User: What chemical problem does this site on ribonuclease VapC, from an Anaerolineae bacterium, pose for a minibinder?

Model: Its mostly helical surface mixes hydrophobic side chains with polar and positively charged ones. A binder has to cover the greasy parts while finding partners for any polar groups it buries. Nothing here has been made or measured, so all structures and binding effects are predictions.

User: Here is the target: MTVLVDTSLLLAYAFARDSNHTAASKAVRASSGDTRIVPAPVLTELFYMVMVRLNYERAIQVFASTRAAFEIAALTESDMVRMQAIMEQYRDARFDYTDTAIMAVSERLNVTKILTFDHRDFSIFRPRHCNFLELLP

And the 91-residue starting binder: NNKRLEEEKMERLYKLAKKYDKKVANILKELHDAISEDNPQSHAISDYMLEGFRVAYFSKMSEKDKAFLREIMDDFDILDERISEYLKENQ

In silico complex, binder last:
Amino acid sequence: MTVLVDTSLLLAYAFARDSNHTAASKAVRASSGDTRIVPAPVLTELFYMVMVRLNYERAIQVFASTRAAFEIAALTESDMVRMQAIMEQYRDARFDYTDTAIMAVSERLNVTKILTFDHRDFSIFRPRHCNFLELLP
Amino acid sequence: NNKRLEEEKMERLYKLAKKYDKKVANILKELHDAISEDNPQSHAISDYMLEGFRVAYFSKMSEKDKAFLREIMDDFDILDERISEYLKENQ
């Protein structure tokens, strides 16, 4: 099984005081047999937030462990073209850059499951490759 | 302190990590005294590091080492739930 993982999931996993921390830890355990894909913009946001909230050493440690535990997906030019089309089609939703990256990568890789706590934003999106993205937990 | 992993288990975890990845072993040793309900953020980072370690090395481990790592991961899950409950009660 292949899943995509967004920033909200990984931040909740990294921070004990996140209200979703235990749910994030359980989601990581439950996906242990899956291919778990993290688009590169997610890693950027994760590194920044760990650095700001904790320190640079912890950001390095989380970065290294994320690269070991997850498969990092670079954005292609076709992803960027699709992201812009999504931004233009869904102007009223005001999806951020990283959300559109996850949406584009899900279509390109034919992945239908997203590990995220930001269900509202992803539920608005109507993907081309399936009826709905399955949002977990 | 009853709110953390026993010292014996932490030493075994350190030795296991050292077999495969000295950097991970050093980080876990640094976090050793901090893995407890009294230091929830160090527990979270240790858990995150342990997941990277598991994915990188689990398939290369003996069955004995695999069984011990599973036991440690279960202990971390139990401690994580206790920490979460403590944090909610002591907002």
């Amino acid at each position: 099984m292949t899943v995509l993982v967004d920033t909200s999931l990984l931040l909740a996993y990294a921070f004990a005081r996140d209200s979703n921390h235990t749910a994030a830890s359980k989601a990581v355990r439950a996906s242990s047999g899956d291919t778990r894909i993290v688009p590169a913009p997610v890693l950027t946001e994760l590194f920044y937030m760990v650095m700001v909230r904790l320190n640079y050493e912890r950001a390095i440690q989380v970065f290294a462990s994320t690269r070991a535990a997850f498969e990092i997906a670079a954005l292609t030019e076709s992803d960027m073209v699709r992201m812009q089309a999504i931004m233009e089609q869904y102007r009223d939703a005001r999806f951020d850059y990283t959300d559109t990256a996850i949406m584009a990568v899900s279509e390109r890789l034919n992945v239908t499951k997203i590990l995220t706590f930001d269900h509202r934003d992803f539920s608005i999106f109507r993907p081309r490759h399936c009826n709905f993205l399955e949002l977990l937990p | 302190n009853n709110k953390r992993l026993e010292e014996e288990k932490m030493e075994r975890l350190y030795k296991l990590a050292k077999k495969y990845d000295k950097k991970v072993a050093n980080i876990l040793k640094e976090l050793h005294d901090a893995i407890s309900e009294d230091n929830p953020q160090s527990h979270a980072i240790s858990d995150y590091m342990l997941e990277g370690f598991r994915v990188a090395y689990f398939s290369k481990m003996s069955e004995k080492d695999k069984a011990f790592l599973r036991e440690i991961m279960d202990d971390f899950d139990i401690l994580d739930e206790r920490i979460s409950e403590y944090l909610k009660e002591n907002q």

The first step is S46A/D80N. Binder S46 has no lasting target contact, while D80 hydrogen-bonds to target H21 and T22. What happens?

Model: Predicted binding is improved, and this becomes the current lead. A46 makes no lasting contact either, and N80 keeps only the H21 bond. The binder also loses hydrogen bonds to target S25 and S65, so the contacts don't explain the gain. Alanine's preference for helices might help, but neither mutation is tested alone.

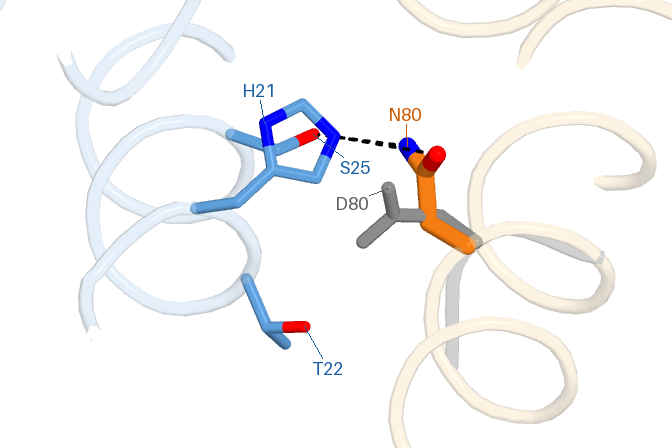
D80N beside target H21, T22 and S25, with the old side chain gray, the new one orange and target residues blue. Throughout, dashed lines are the polar contacts of just the one model drawn; the discussion ignores those that don't recur across predictions.

User: What about A44W? This alanine, in the binder's third helix, rests against target A16.

Model: Predicted binding is sharply reduced, and the variant finds no reliable docking position. Tryptophan is probably too bulky to sit so close to the target's loop.

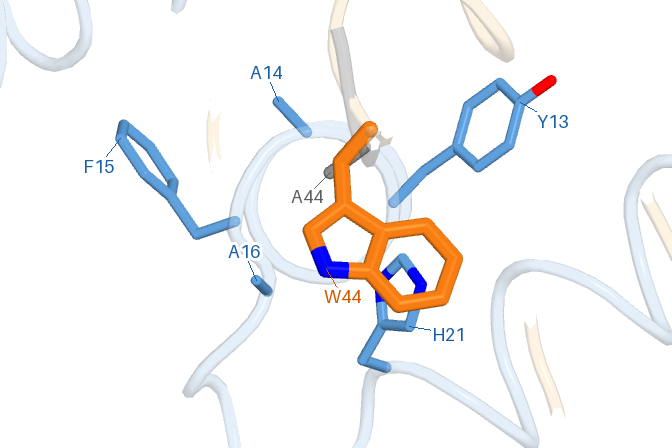
A44W with target Y13, A14, F15, A16 and H21.

User: Next is Q41H, in the same helix. Q41 hydrogen-bonds to the target backbone at A14 and A16 and lies against target F15 and L54.

Model: This leaves predicted binding greatly reduced. H41 touches target R17 and L54 but makes neither backbone bond. Glutamine's flexible amide can both donate and accept hydrogen bonds, in a geometry that a rigid ring apparently cannot copy.

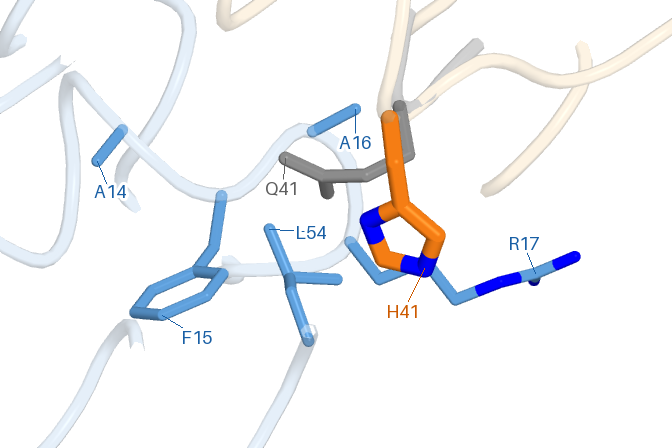
Q41H near target A14, F15, A16, R17 and L54.

User: And Y48W? Binder Y48 nestles among target Y13, A14, V62, S65 and T66, with a hydrogen bond to T66.

Model: Predicted binding is reduced by a wide margin. W48 reaches further, to target L10, L46 and F70, but the T66 bond goes, as does one from binder D47 to target Y13. The pocket seems to favor tyrosine's shape and hydroxyl over extra hydrophobic contact.

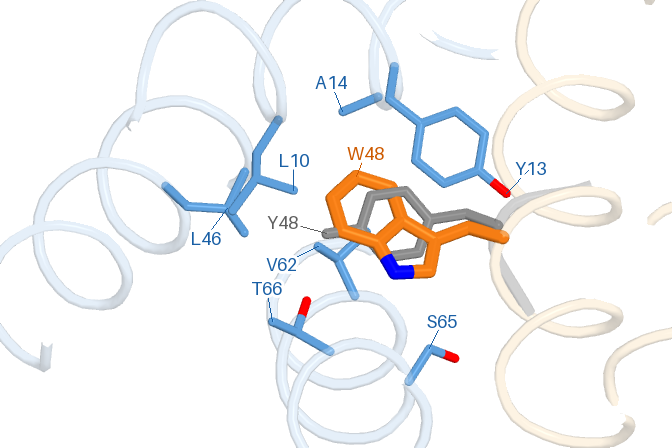
Y48W among target L10, Y13, A14, L46, V62, S65 and T66.

User: How does Y48S fare, replacing that same ring with a small side chain?

Model: Again, predicted binding is much reduced. S48 touches target Y13 and hydrogen-bonds to S65, but gives up A14, V62 and T66. A hydroxyl without the ring likely leaves the pocket underfilled.

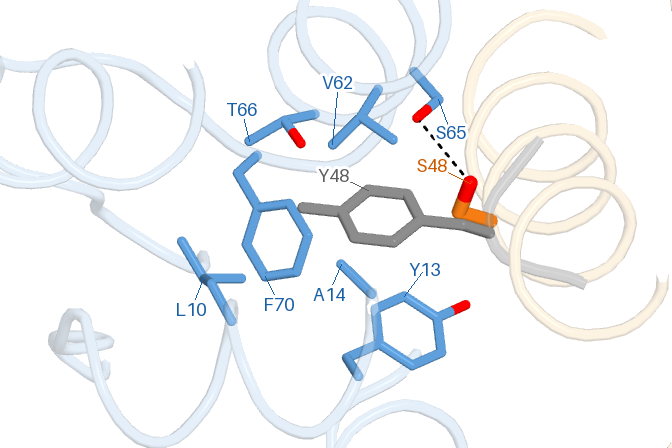
Y48S among target Y13, A14, V62, S65 and T66.

User: Then D77P/N80Q, in the binder's fourth helix. D77 forms a salt bridge with target R29, and N80 bonds to target H21.

Model: The pair brings a large reduction in predicted binding. P77 only grazes R29, Q80 touches H21 without a hydrogen bond, and binder E81 loses its salt bridge to target K26. Proline removes a charge and tends to distort helices, making it a likely cause, though Q80 may contribute.

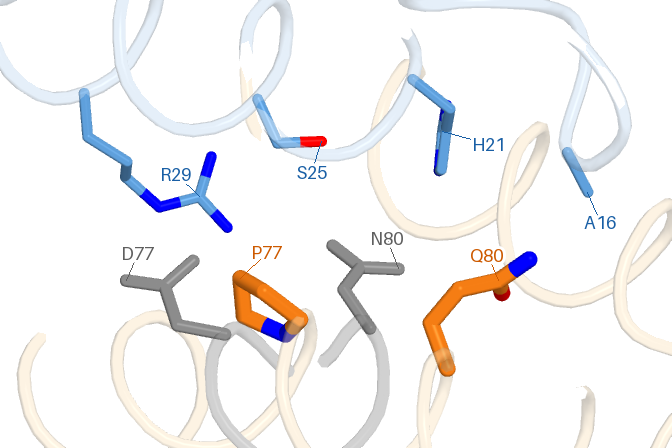
D77P/N80Q with target A16, H21, S25 and R29.

User: What does E51Q do? Binder E51 lies against target V28 and forms a salt bridge with R36.

Model: Predicted binding is reduced. Q51 keeps V28 and adds Y13, and the binder backbone regains hydrogen bonds to target S65, but the salt bridge is gone. Since the two side chains are so similar in shape, the negative charge probably matters.

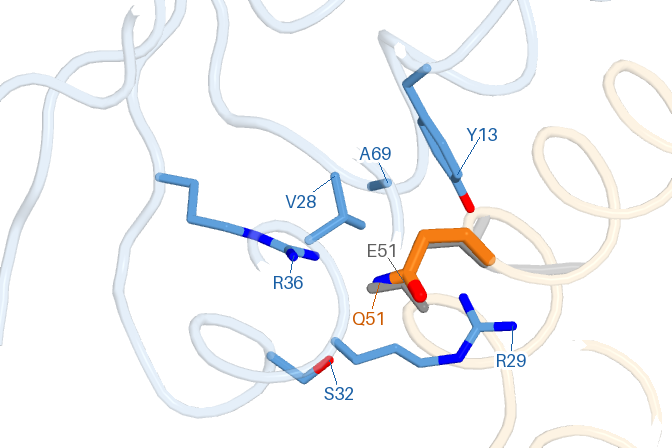
E51Q beside target Y13, V28, R29 and R36.

User: And G52T? This binder glycine just brushes target S65, A68 and A69.

Model: Predicted binding is heavily reduced, even though T52 hydrogen-bonds to both the side chain and backbone of S65. The new contacts don't account for that. Perhaps the helices approach too closely here for a branched side chain to fit without strain.

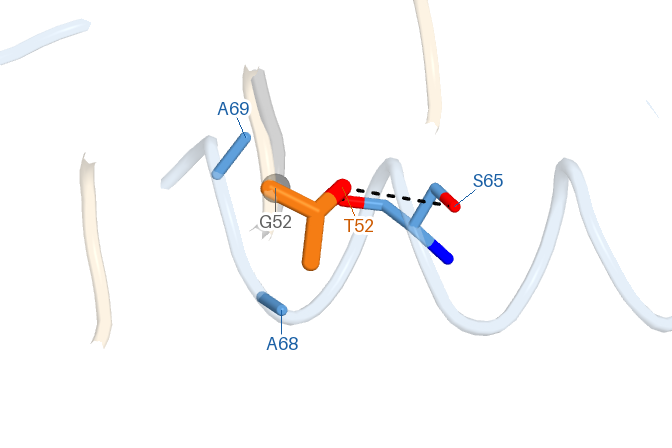
G52T facing target S65, A68 and A69.

User: Consider Q41M/Y48F. Binder Q41 bonds to the target backbone at A14 and A16, and Y48 bonds to T66 from within its pocket.

Model: Together they leave predicted binding far reduced. M41 touches target R17 and L54, while F48 retains tyrosine's neighbors and adds F70. Both lose their hydrogen bonds, which suggests that hydrophobic contact is not enough, although the loss can't be divided between them.

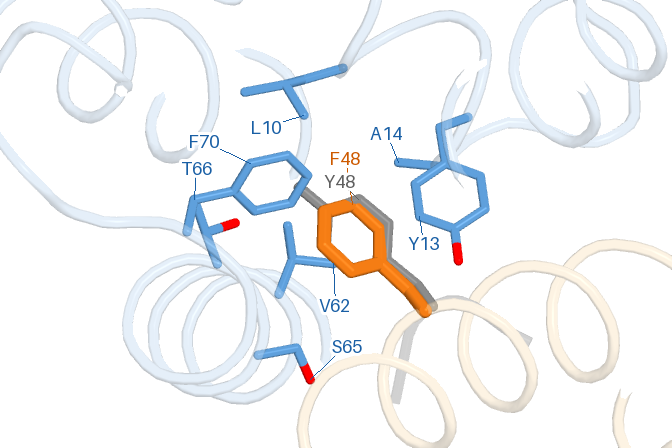
Y48F among target Y13, A14, V62, S65, T66 and F70.

User: What about E51I/Q91E? E51 meets target V28 and R36, while Q91, at the binder's end, has no regular partner.

Model: Predicted binding is severely reduced, with no trustworthy arrangement of the complex. Losing the R36 salt bridge would fit the E51Q result, but Q91E could play a part.

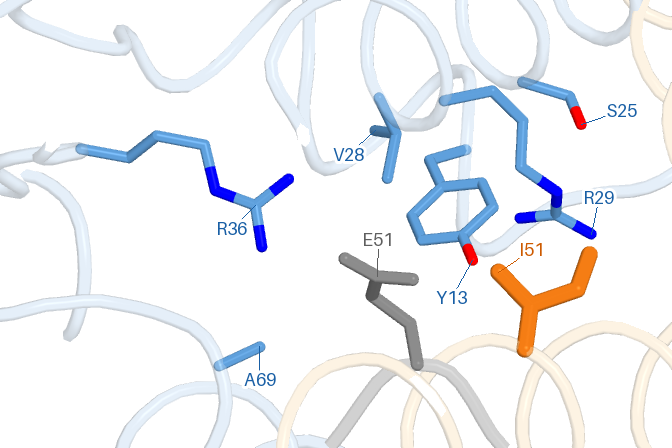
E51I overlaid on the earlier design's pose, near target Y13, V28, R29 and R36.

User: Next, A44Y/L87T. Binder A44 touches target A16, and L87 leans on target R17.

Model: Here too predicted binding is greatly reduced, and the binder's placement is uncertain. Tyrosine may crowd the loop as tryptophan seemed to, while threonine offers less hydrophobic surface for R17. Either or both could be responsible.

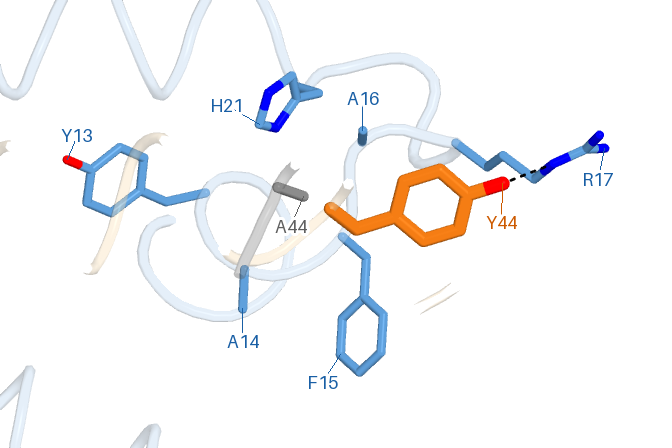
A44Y with target Y13, A14, F15, A16, R17 and H21.

User: And L31K? Binder L31 has only glancing contact with target R58.

Model: It gives strongly reduced predicted binding and no dependable docked structure. Lysine might repel R58, or the leucine may be needed to hold the binder's own helices together.

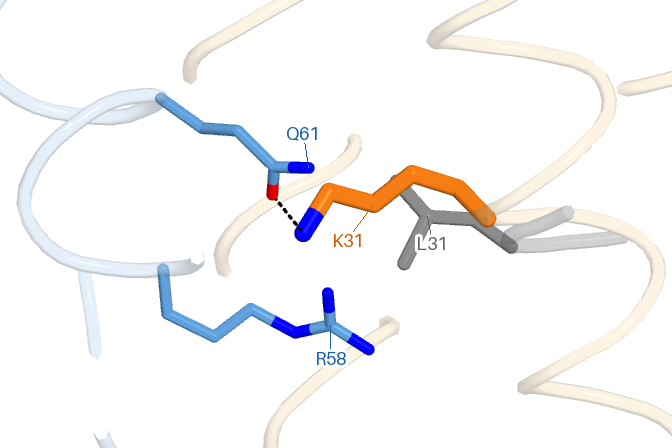
L31K near target R58 and Q61.

User: What happens with K3L? K3 sits in a loop at the start of the binder and has no lasting target contact.

Model: Predicted binding is improved, so K3L joins S46A/D80N in the current lead. L3 also stays clear of the target, though binder A44 now touches target F15. Any effect is presumably indirect, and the contacts offer no clear mechanism.

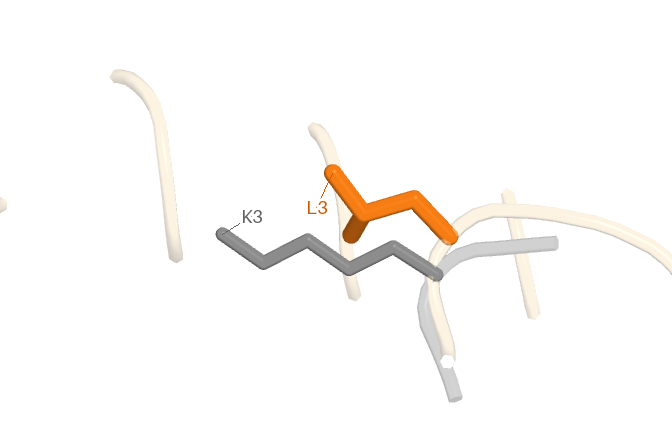
K3L, with no target residue near enough to draw.

User: How about E51P, at the glutamate that meets target V28 and R36?

Model: Predicted binding is drastically reduced, and no convincing complex emerges. Proline cannot pair with R36, and it probably also bends the binder's main contact helix.

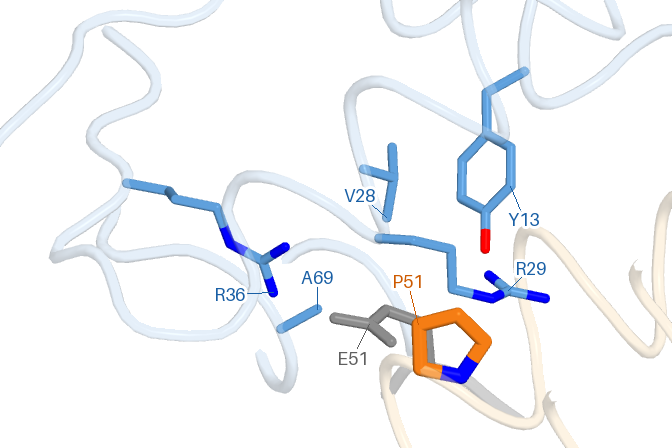
E51P overlaid on the earlier design's pose, near target Y13, V28, R29 and R36.

User: Then R54F/Q91R. Binder R54 sits near the similarly charged target R36, and Q91 skims target R17.

Model: The result is much reduced predicted binding, without a reliable binding position. One possible repulsion is removed, but R91 may create another with R17, and phenylalanine may suit the polar surroundings poorly. The two effects aren't separated.

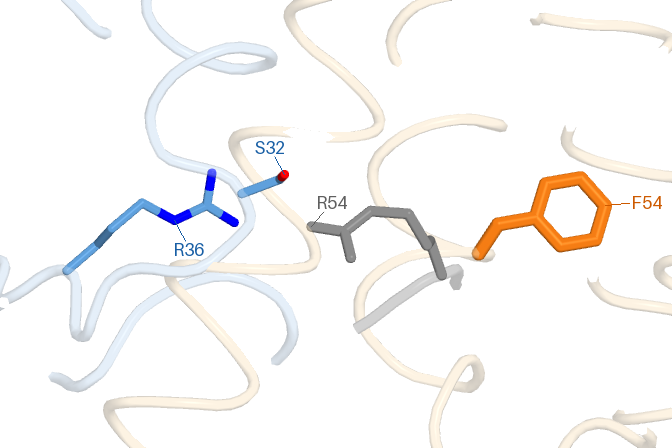
R54F overlaid on the earlier design's pose, beside target S32 and R36.

User: And M49P/E51D? Binder M49 lies against target Q61, and E51 pairs with target R36.

Model: Predicted binding is steeply reduced, and the docking is unresolved. Proline likely disrupts the helix, while aspartate keeps the charge but has less reach. With both changed, this doesn't show whether aspartate alone would be tolerated.

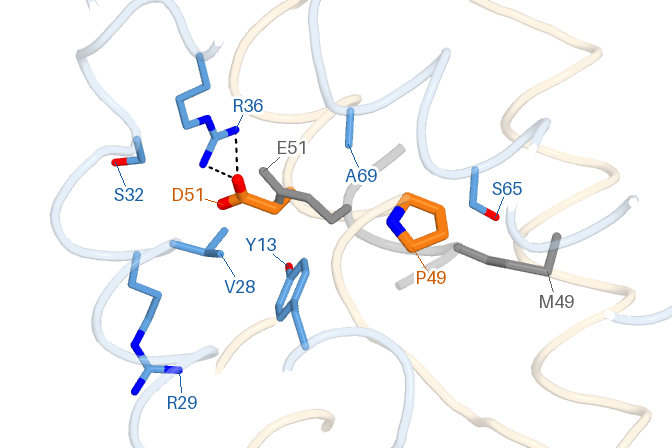
M49P/E51D with target Y13, V28, R29, R36 and S65.

User: What does A44F do, now that binder A44 touches both target F15 and A16?

Model: It leaves predicted binding far reduced. F44 contacts A16 and H21 but not F15. Binder D47, N80 and E81 lose their polar links to target Y13, H21 and K26, respectively, suggesting that the ring pushes neighboring contacts out of place.

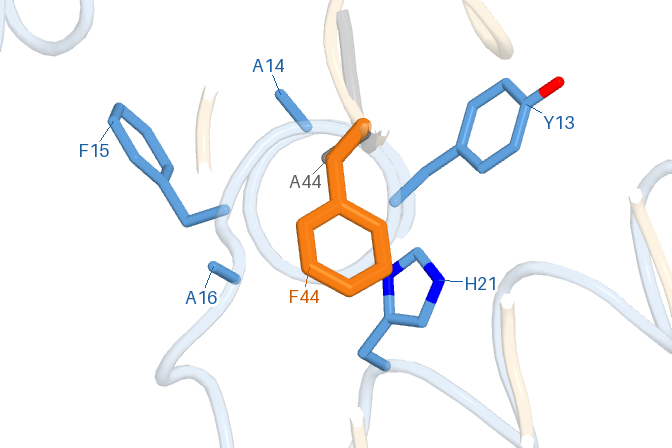
A44F beside target Y13, A14, F15, A16 and H21.

User: Next is D38M/N80I. D38, in a binder loop, grazes target R17, and N80 hydrogen-bonds to target H21.

Model: There is a large reduction in predicted binding. M38 has no lasting contact, and I80 rests on target S25 with no bond to H21. Removing polar groups near R17 and H21 is a plausible cause, though neither mutation is isolated.

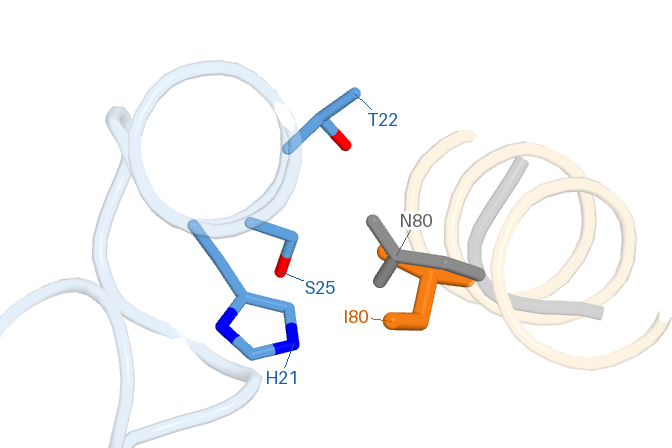
N80I near target H21, T22 and S25.

User: And A44L, at the alanine against target F15 and A16?

Model: Predicted binding is reduced, though less than with the aromatic replacements. L44 adds target A14 and H21 to its neighbors, while binder L87 shifts from target R17 to A16. All the substitutions here fit the idea of a tight space best suited to a small residue.

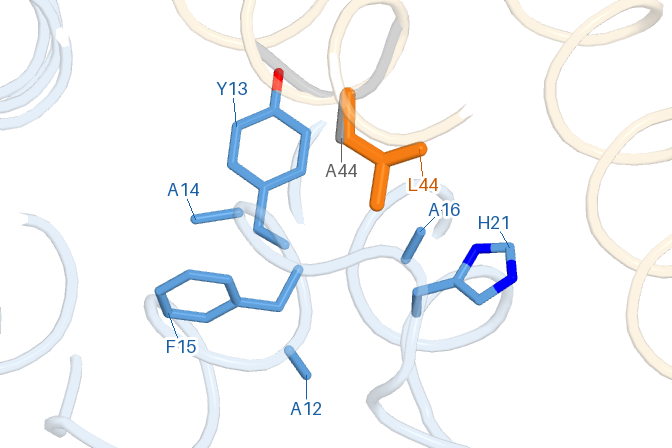
A44L among target A14, F15, A16 and H21.

User: Which design comes out best overall?

Model: The one carrying K3L/S46A/D80N. Its predicted binding is greatly improved over the start, and its interface is modelled with confidence.

Its sequence is: NNLRLEEEKMERLYKLAKKYDKKVANILKELHDAISEDNPQSHAIADYMLEGFRVAYFSKMSEKDKAFLREIMDDFDILNERISEYLKENQ

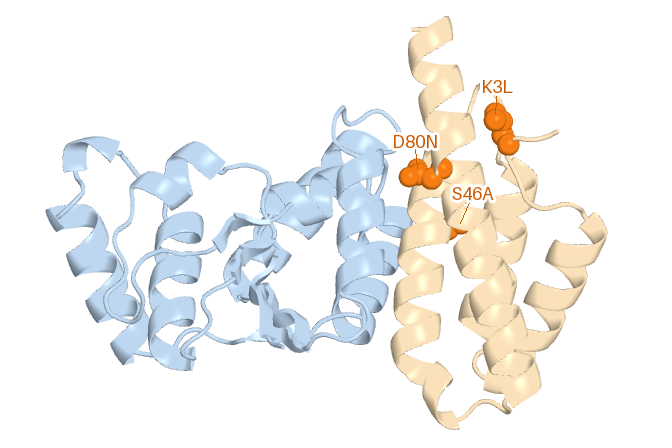
The final complex, with the target pale blue, the binder pale orange and the side chains changed from the start as orange spheres.

User: So what does this target want from a binder?

Model: The predictions favor an intact third helix carrying glutamine at 41 to bond with the target's backbone, tyrosine at 48 to fill the pocket and bond to T66, and glutamate at 51 to pair with target R36. Positions 44 and 52 do best small, as alanine and glycine.

Around that core, the best model pairs binder D47 and D77 with target R29, E81 with K26 and E30 with R58, while binder N80 bonds to target H21. Binder I27, I45, M49, V55, M73 and L87 supply hydrophobic contact. Most of these surrounding positions are not tested individually.

The predictions argue against bulk at 44, proline in the contact helices, lysine at 31, and trading well-placed polar groups for hydrophobic ones. Extra contacts often accompany weaker predicted binding, so the favored course is to preserve the central fit and explore its edges and more distant positions.